Researcher: The target is a putative orfan protein from Tupanvirus, or possibly one domain of it, and the binder is an 81-residue helical minibinder.

Target sequence: MMHFENLSEEEIIENRDKICFSHLLNNRKLSVPTLEKLLGYINLKQTLITQDLTPEFVVNFVLNEEYQEEDDEKTITIDLILQHQKFCRDDILKLYNNN

Starting binder: MSELREEYRRVAERLRRAKPPAYARIRGEAFYAFEQGVPIEEVEELIAELIERLVPGMPEEDARALVQHFALELLEAAAQQ

Predicted complex (target, then binder):
Amino acid sequence: MMHFENLSEEEIIENRDKICFSHLLNNRKLSVPTLEKLLGYINLKQTLITQDLTPEFVVNFVLNEEYQEEDDEKTITIDLILQHQKFCRDDILKLYNNN
Amino acid sequence: MSELREEYRRVAERLRRAKPPAYARIRGEAFYAFEQGVPIEEVEELIAELIERLVPGMPEEDARALVQHFALELLEAAAQQ
Repeated sequence: MMHFENLSEEEIIENRDKICFSHLLNNRKLSVPTLEKLLGYINLKQTLITQDLTPEFVVNFVLNEEYQEEDDEKTITIDLILQHQKFCRDDILKLYNNN
Repeated sequence: MSELREEYRRVAERLRRAKPPAYARIRGEAFYAFEQGVPIEEVEELIAELIERLVPGMPEEDARALVQHFALELLEAAAQQ
């Protein structure tokens, strides 16, 4: 239980089959490289609300239909993203338009 | 080991092979809730809800077997404390 809060990011990845990510994400910030290794295990809307992301992470995964497995993840808007993240609309639109 | 317990394990193994992250996430949420003292019947309801969200389209019989698998795994783990 208390193990989640004290584990290294490497230990979190190694034990991802035993971790309650709904609790972990609400109580701790993880690096973007670690979050990338947890794709499929984490809810992208909760991740967006609780974690410090990059514009690249958002475009490549949060807004990417291949990674949106749950219904709430499919309703994420750009306005919600900008509400919870430090980057601006142009950071996202530049990357999105380069596709 | 009962025949039903083995059937539940087979269903769980099929999910674990087909969708490892979904299996792990359901298991992780269930274990956390149970360790927090949530009654086993409520943990079973949580597992059922997670199956619907993470494995849509799973046949209801398989979903029930999977719920039983995780519930028994929790009780077995608790008995070894």

Where does the binder sit?

Modeller: Its helix 2 lies across the target's M1, F4, the stretch from D17 to H23, and the loop around Y41. Its helix 3 reaches an acidic target loop at E70. The structures and every effect on binding discussed here are computed, not measured.

Researcher: With the starting design as the reference, what does R27A in binder helix 2 do?

Modeller: It is predicted to weaken binding. R27 only grazes the target's D17 and K18, yet with alanine the binder has no reliable placement. Such light contact does not explain the result.

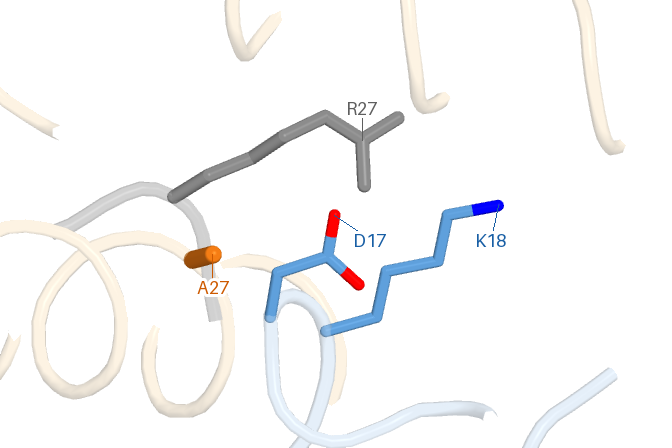
R27A near target D17 and K18, with the old side chain in gray, the new one in orange and target residues in blue. These views use one predicted model apiece and draw its polar contacts as dashes; only those that persist from model to model count as bonds in the text.

Researcher: What about P21F+R25Y+G28N+Q36S, all in helix 2?

Modeller: The calculation disfavors it, and the docking becomes uncertain. In the reference, binder P21 rests on target G40 and Y41, and R25 forms a salt bridge with target E70, while G28 and Q36 hardly reach the target. Tyrosine cannot replace that charge pair, though any of the substitutions could contribute.

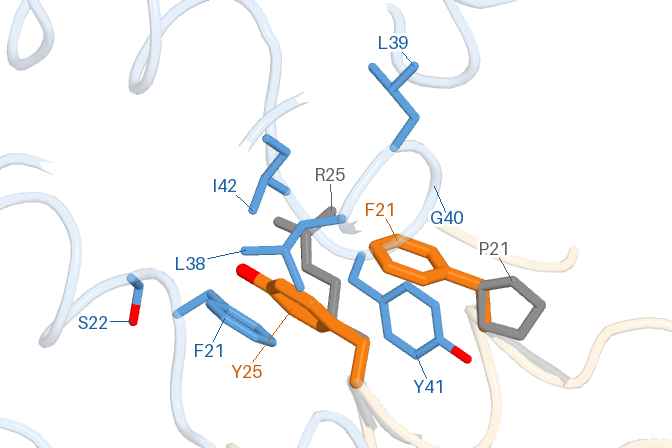
R25Y and P21F laid onto the reference pose, with target residues including L39, G40 and Y41.

Researcher: And E29D+Y32T?

Modeller: Binding is predicted to weaken, with no dependable pose. Binder E29 hydrogen bonds to target S22, including its backbone. Y32 packs against target M1, F4, C20 and H23 and hydrogen bonds to H23. Both replacements are shorter and may fall short of these partners.

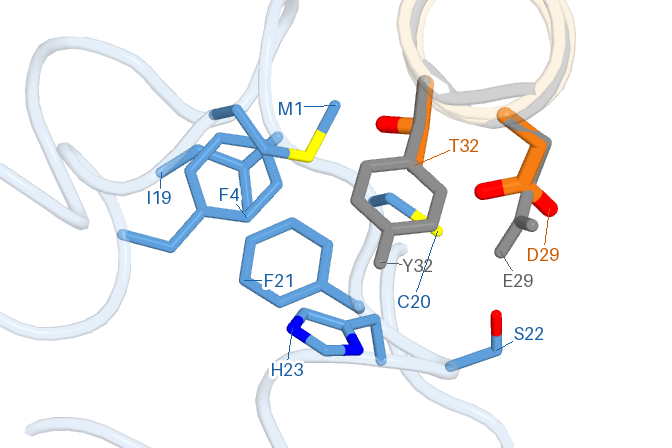
Y32T and E29D laid onto the reference pose, near target F4, C20, S22 and H23.

Researcher: How does R25Q+R27A fare?

Modeller: This pair is disfavored, and its position on the target is unresolved. Glutamine lacks the charge R25 offers target E70, but R27A is unfavorable alone, so the cost of R25Q is unknown.

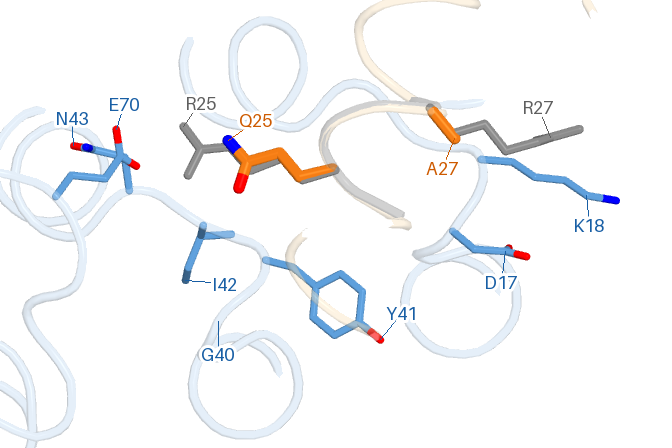
R25Q and R27A laid onto the reference pose, near target D17, K18, Y41 and E70.

Researcher: What happens with Y32W+P56K?

Modeller: The calculation favors it, and it becomes the reference. Tryptophan keeps the packing on target M1, C20 and H23 but gives up the F4 contact and the H23 hydrogen bond. In a binder loop, K56 forms a salt bridge with target D71, where proline had no lasting contact. That charge pair is a plausible source of the gain, although the substitutions are not separated.

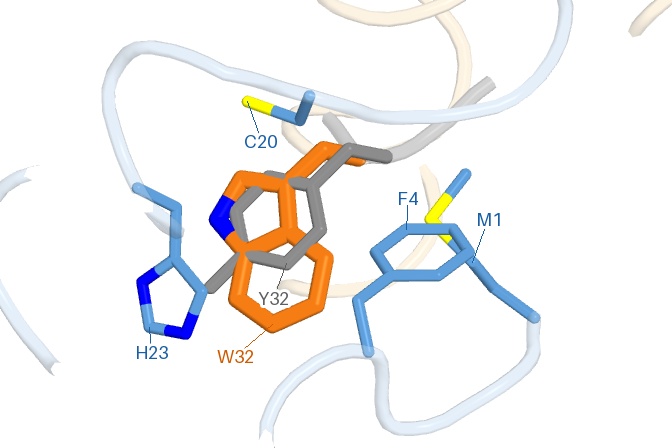
Y32W beside target M1, F4, C20 and H23.

Researcher: What does G28A do in helix 2?

Modeller: It is predicted to strengthen binding greatly, and is carried forward. Glycine only brushes target I19 and C20, whereas alanine's methyl group packs on C20. Alanine probably fills a small gap, and it generally steadies a helix better than glycine. The gain comes even though binder E29 loses its hydrogen bond to the backbone of target S22.

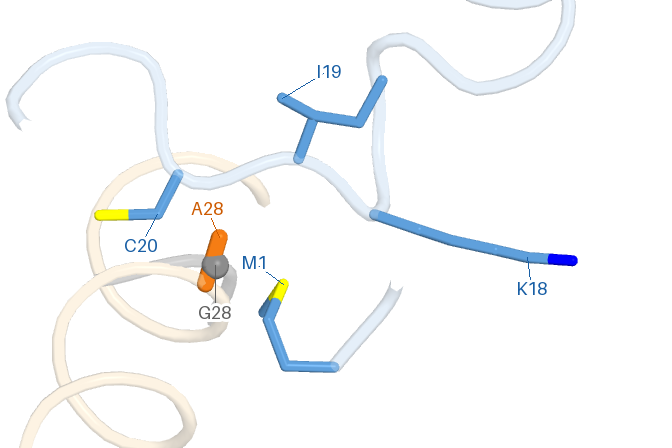
G28A beside target K18, I19 and C20.

Researcher: And P21K?

Modeller: Predicted binding is essentially unchanged, so the reference stays. Lysine keeps proline's packing on target G40 and Y41 and adds a hydrogen bond to the L39 backbone. Binder A28 meanwhile loses its packing on target C20, which may offset the new bond.

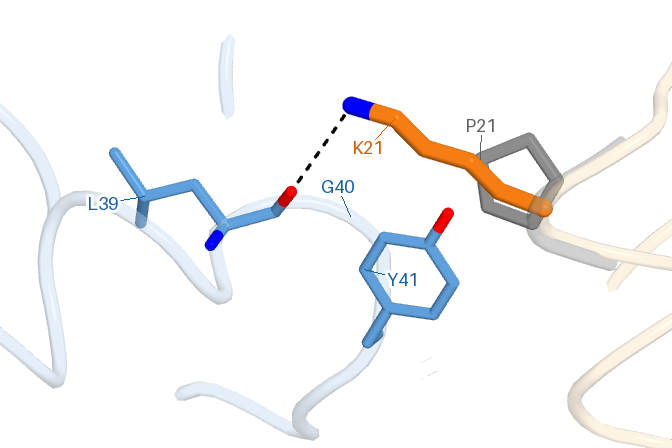
P21K beside target L39, G40 and Y41.

Researcher: What about A24E+R25Q+E35L+L54N?

Modeller: It is strongly disfavored, with no trustworthy placement. In this reference, binder R25 packs on target Y41, hydrogen bonds to its backbone and pairs with E70. A24 sits against target D17 and Y41, E35 contacts M1, and L54 packs on E70. Removing R25's charge while placing a glutamate beside D17 probably suits this acidic surface poorly, but the blame cannot be divided.

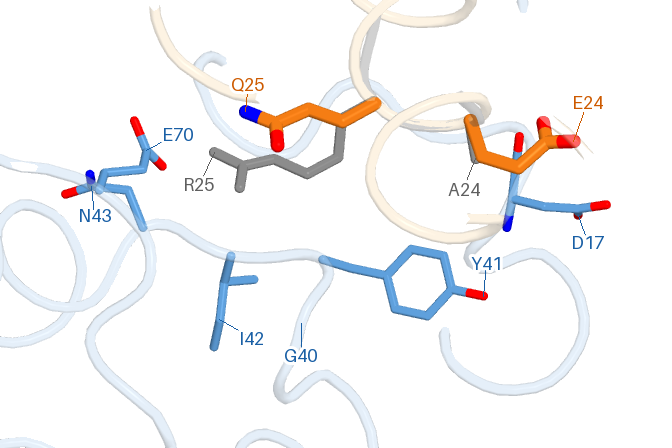
R25Q and A24E laid onto the reference pose, near target D17, Y41 and E70.

Researcher: How about R17E+P21K+W32Y+L74F?

Modeller: This variant is predicted to strengthen binding and is the new reference. Y32 regains the target's F4 and the H23 hydrogen bond, while giving up M1. K21 again bonds to the backbone of target L39. Binder E29 recovers its bond to the S22 backbone, and A28 shifts from target C20 to K18. Binder positions 17 and 74, in helices 1 and 4, have no steady target contact before or after. Since P21K alone is neutral, the tyrosine is a reasonable explanation, but nothing isolates it.

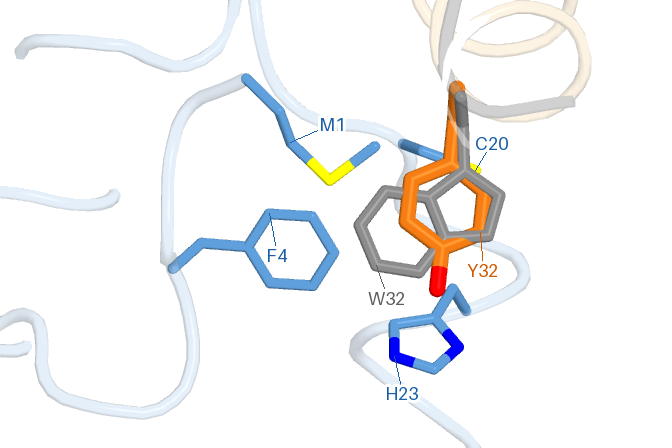
W32Y beside target M1, F4, C20 and H23.

Researcher: What does E35L+Q36S do?

Modeller: The calculation sees little difference, and the reference stands. Binder E35 packs on target M1 and Q36 skims it, while neither replacement keeps a steady contact. That suggests this edge of the interface contributes little.

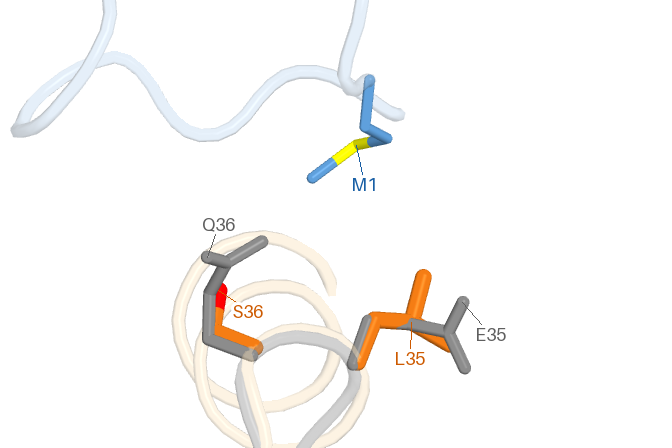
E35L and Q36S near target M1.

Researcher: And R25E+Y32N+Q36N+K56T?

Modeller: A large weakening is predicted, and no clear pose emerges. R25E puts a negative charge where arginine paired with target E70. K56T removes the partner of target D71, and Y32N removes the ring lying on F4, C20 and H23. Any of these could matter, probably more than the peripheral Q36N.

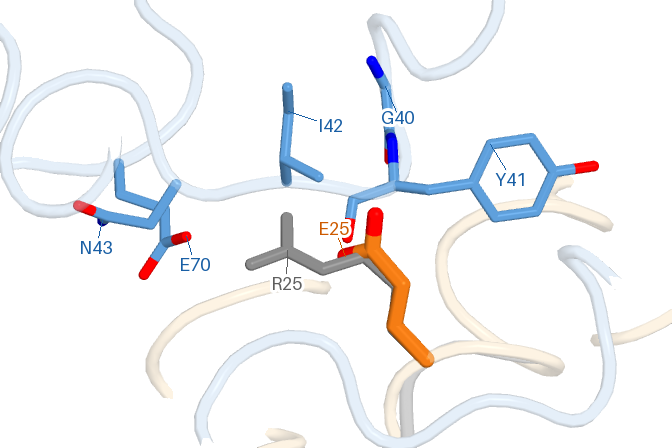
R25E laid onto the reference pose, near target Y41 and E70.

Researcher: What comes of E29M+R53N?

Modeller: The calculation disfavors it heavily and cannot place the binder with confidence. E29 packs on target C20 and hydrogen bonds to S22, and methionine is a poor substitute for those polar bonds. In helix 3, asparagine cannot keep R53's salt bridge with target E70. Either loss could be responsible.

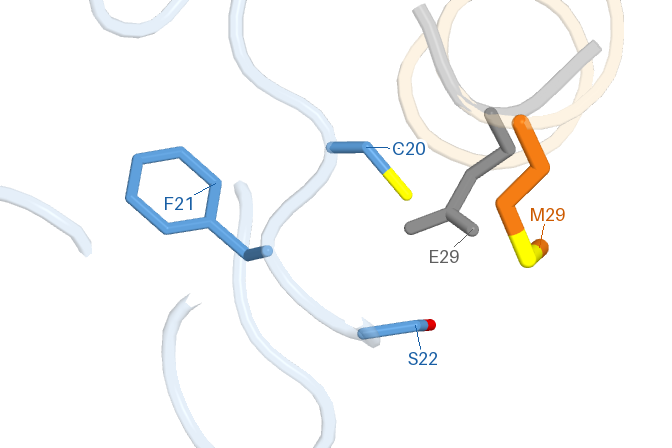
E29M near target C20, F21 and S22.

Researcher: What about R25K+E29L+Y32T+L54Y?

Modeller: Predicted binding is much weaker, and the docking is unreliable. Lysine retains R25's charge, though not the broad guanidinium group that may help it engage both target Y41 and E70. Leucine at 29 cannot hydrogen bond to target S22, threonine at 32 has no ring, and tyrosine at 54 adds bulk beside target E70. With so much altered, this says little about lysine itself.

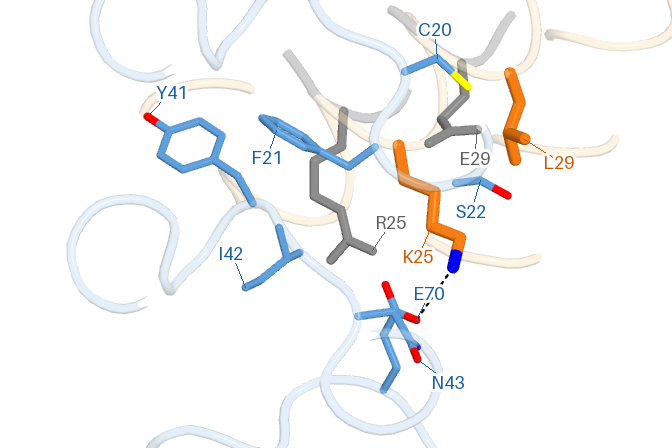
R25K and E29L near target C20, S22, Y41 and E70.

Researcher: How does Y32M+K56P do?

Modeller: It is strongly disfavored, leaving the pose in doubt. Methionine is hydrophobic but lacks tyrosine's flat ring and its hydrogen bond to target H23. Proline removes the salt bridge with target D71. The starting design docks with P56, which casts some suspicion on Y32M, although the rest of the binder differs too.

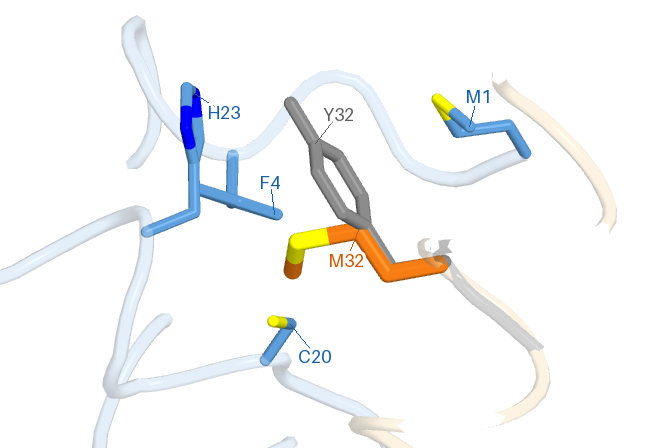
Y32M laid onto the reference pose, near target F4, C20 and H23.

Researcher: And E29I+E35D+Q36M+R53A?

Modeller: This is predicted to weaken binding sharply, with no settled placement. Isoleucine cannot make E29's hydrogen bonds to target S22, and alanine cannot make R53's salt bridge with target E70. Positions 35 and 36 tolerate other substitutions, so 29 and 53 are the likelier causes.

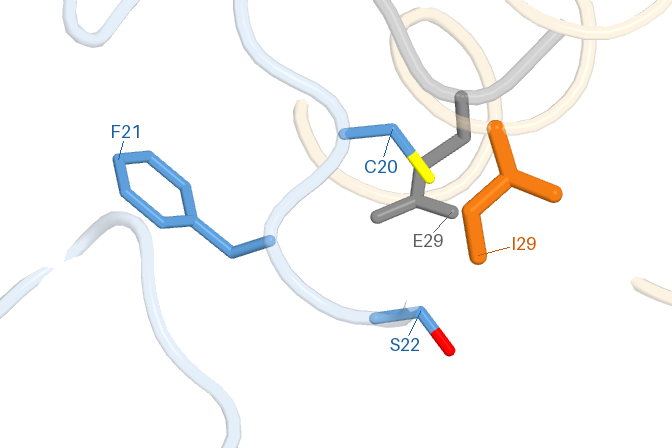
E29I near target C20, F21 and S22.

Researcher: What does L54K do in helix 3?

Modeller: The calculation disfavors it. Lysine trades leucine's packing on target E70 for a salt bridge, and binder R25 gains another with target E69, but E29 loses its bond to the S22 backbone. With R25 and R53 already paired to E70, a further charge may be worth less than leucine's packing. The contacts alone do not settle it.

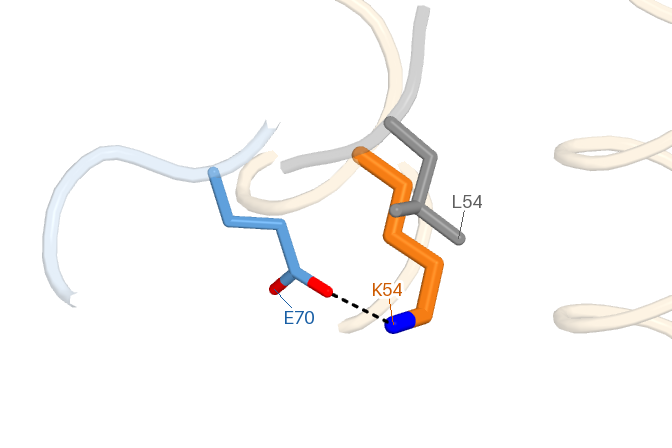
L54K beside target E70.

Researcher: And E44R, also in helix 3?

Modeller: It leaves predicted binding about the same and is not kept. Neither side chain has a steady target contact. Binder E35 loses its packing on target M1, which again appears dispensable.

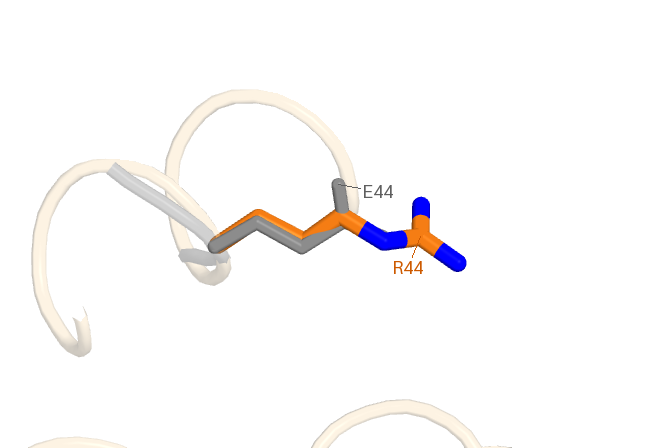
E44R, with no target residue close enough to be drawn.

Researcher: What about K19N+L72E?

Modeller: The calculation is indifferent to it, so the reference holds. Binder position 19 is in a loop and 72 is in helix 4, and neither engages the target steadily before or after.

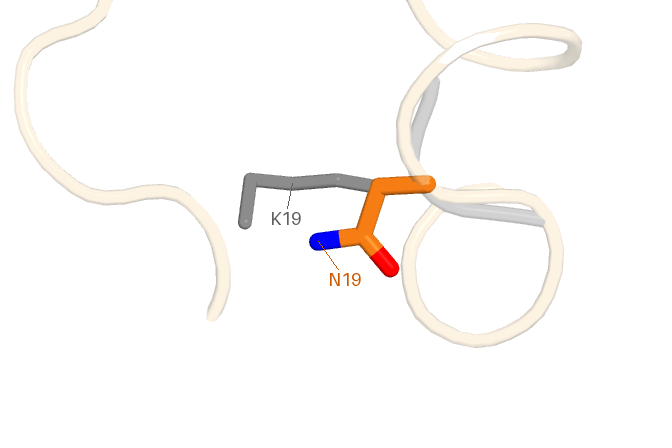
K19N, with no target residue near enough to be drawn.

Researcher: Which design is best overall?

Modeller: The one carrying R17E+P21K+G28A+P56K+L74F, with position 32 back at tyrosine. It is predicted to bind far more strongly than the start, and its modelled interface is confident.

Final binder: MSELREEYRRVAERLREAKPKAYARIRAEAFYAFEQGVPIEEVEELIAELIERLVKGMPEEDARALVQHFALEFLEAAAQQ

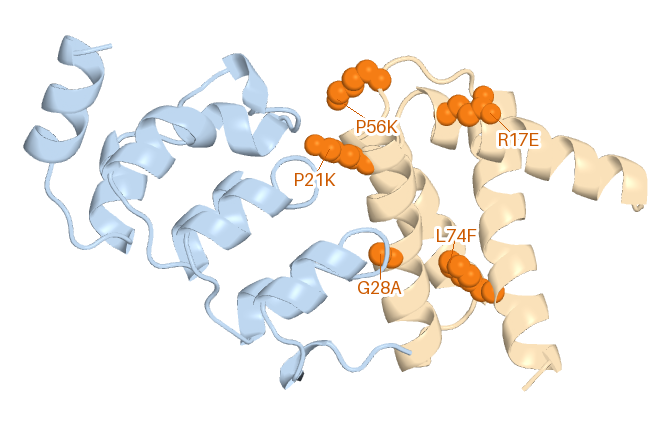
The whole final complex, with the target in pale blue, the binder in pale orange and side chains that differ from the start as orange spheres.

Researcher: What does this target want from a binder?

Modeller: The predictions favor a helix with alanine at 28, close against the target's K18 to C20 stretch, the clearest gain from a single substitution. They favor glutamate at 29 for hydrogen bonds to target S22, and an aromatic ring at 32 over C20 and H23, with tyrosine also reaching F4 and bonding to H23. On the acidic side, the favored design has R25 spanning target Y41 and E70, R53 pairing with E70, and K56 pairing with D71, with leucine at 54 for packing. Support for positions 25, 29, 32, 53 and 56 comes from combined substitutions, so their individual weights are uncertain.

Position 21 accepts proline or lysine, and 35, 36 and the distant 19, 44 and 72 show some freedom. The predictions argue against R27A and L54K, and against combinations that strip out the S22 hydrogen bonds, the ring at 32 or the positive charges facing target E70 and D71.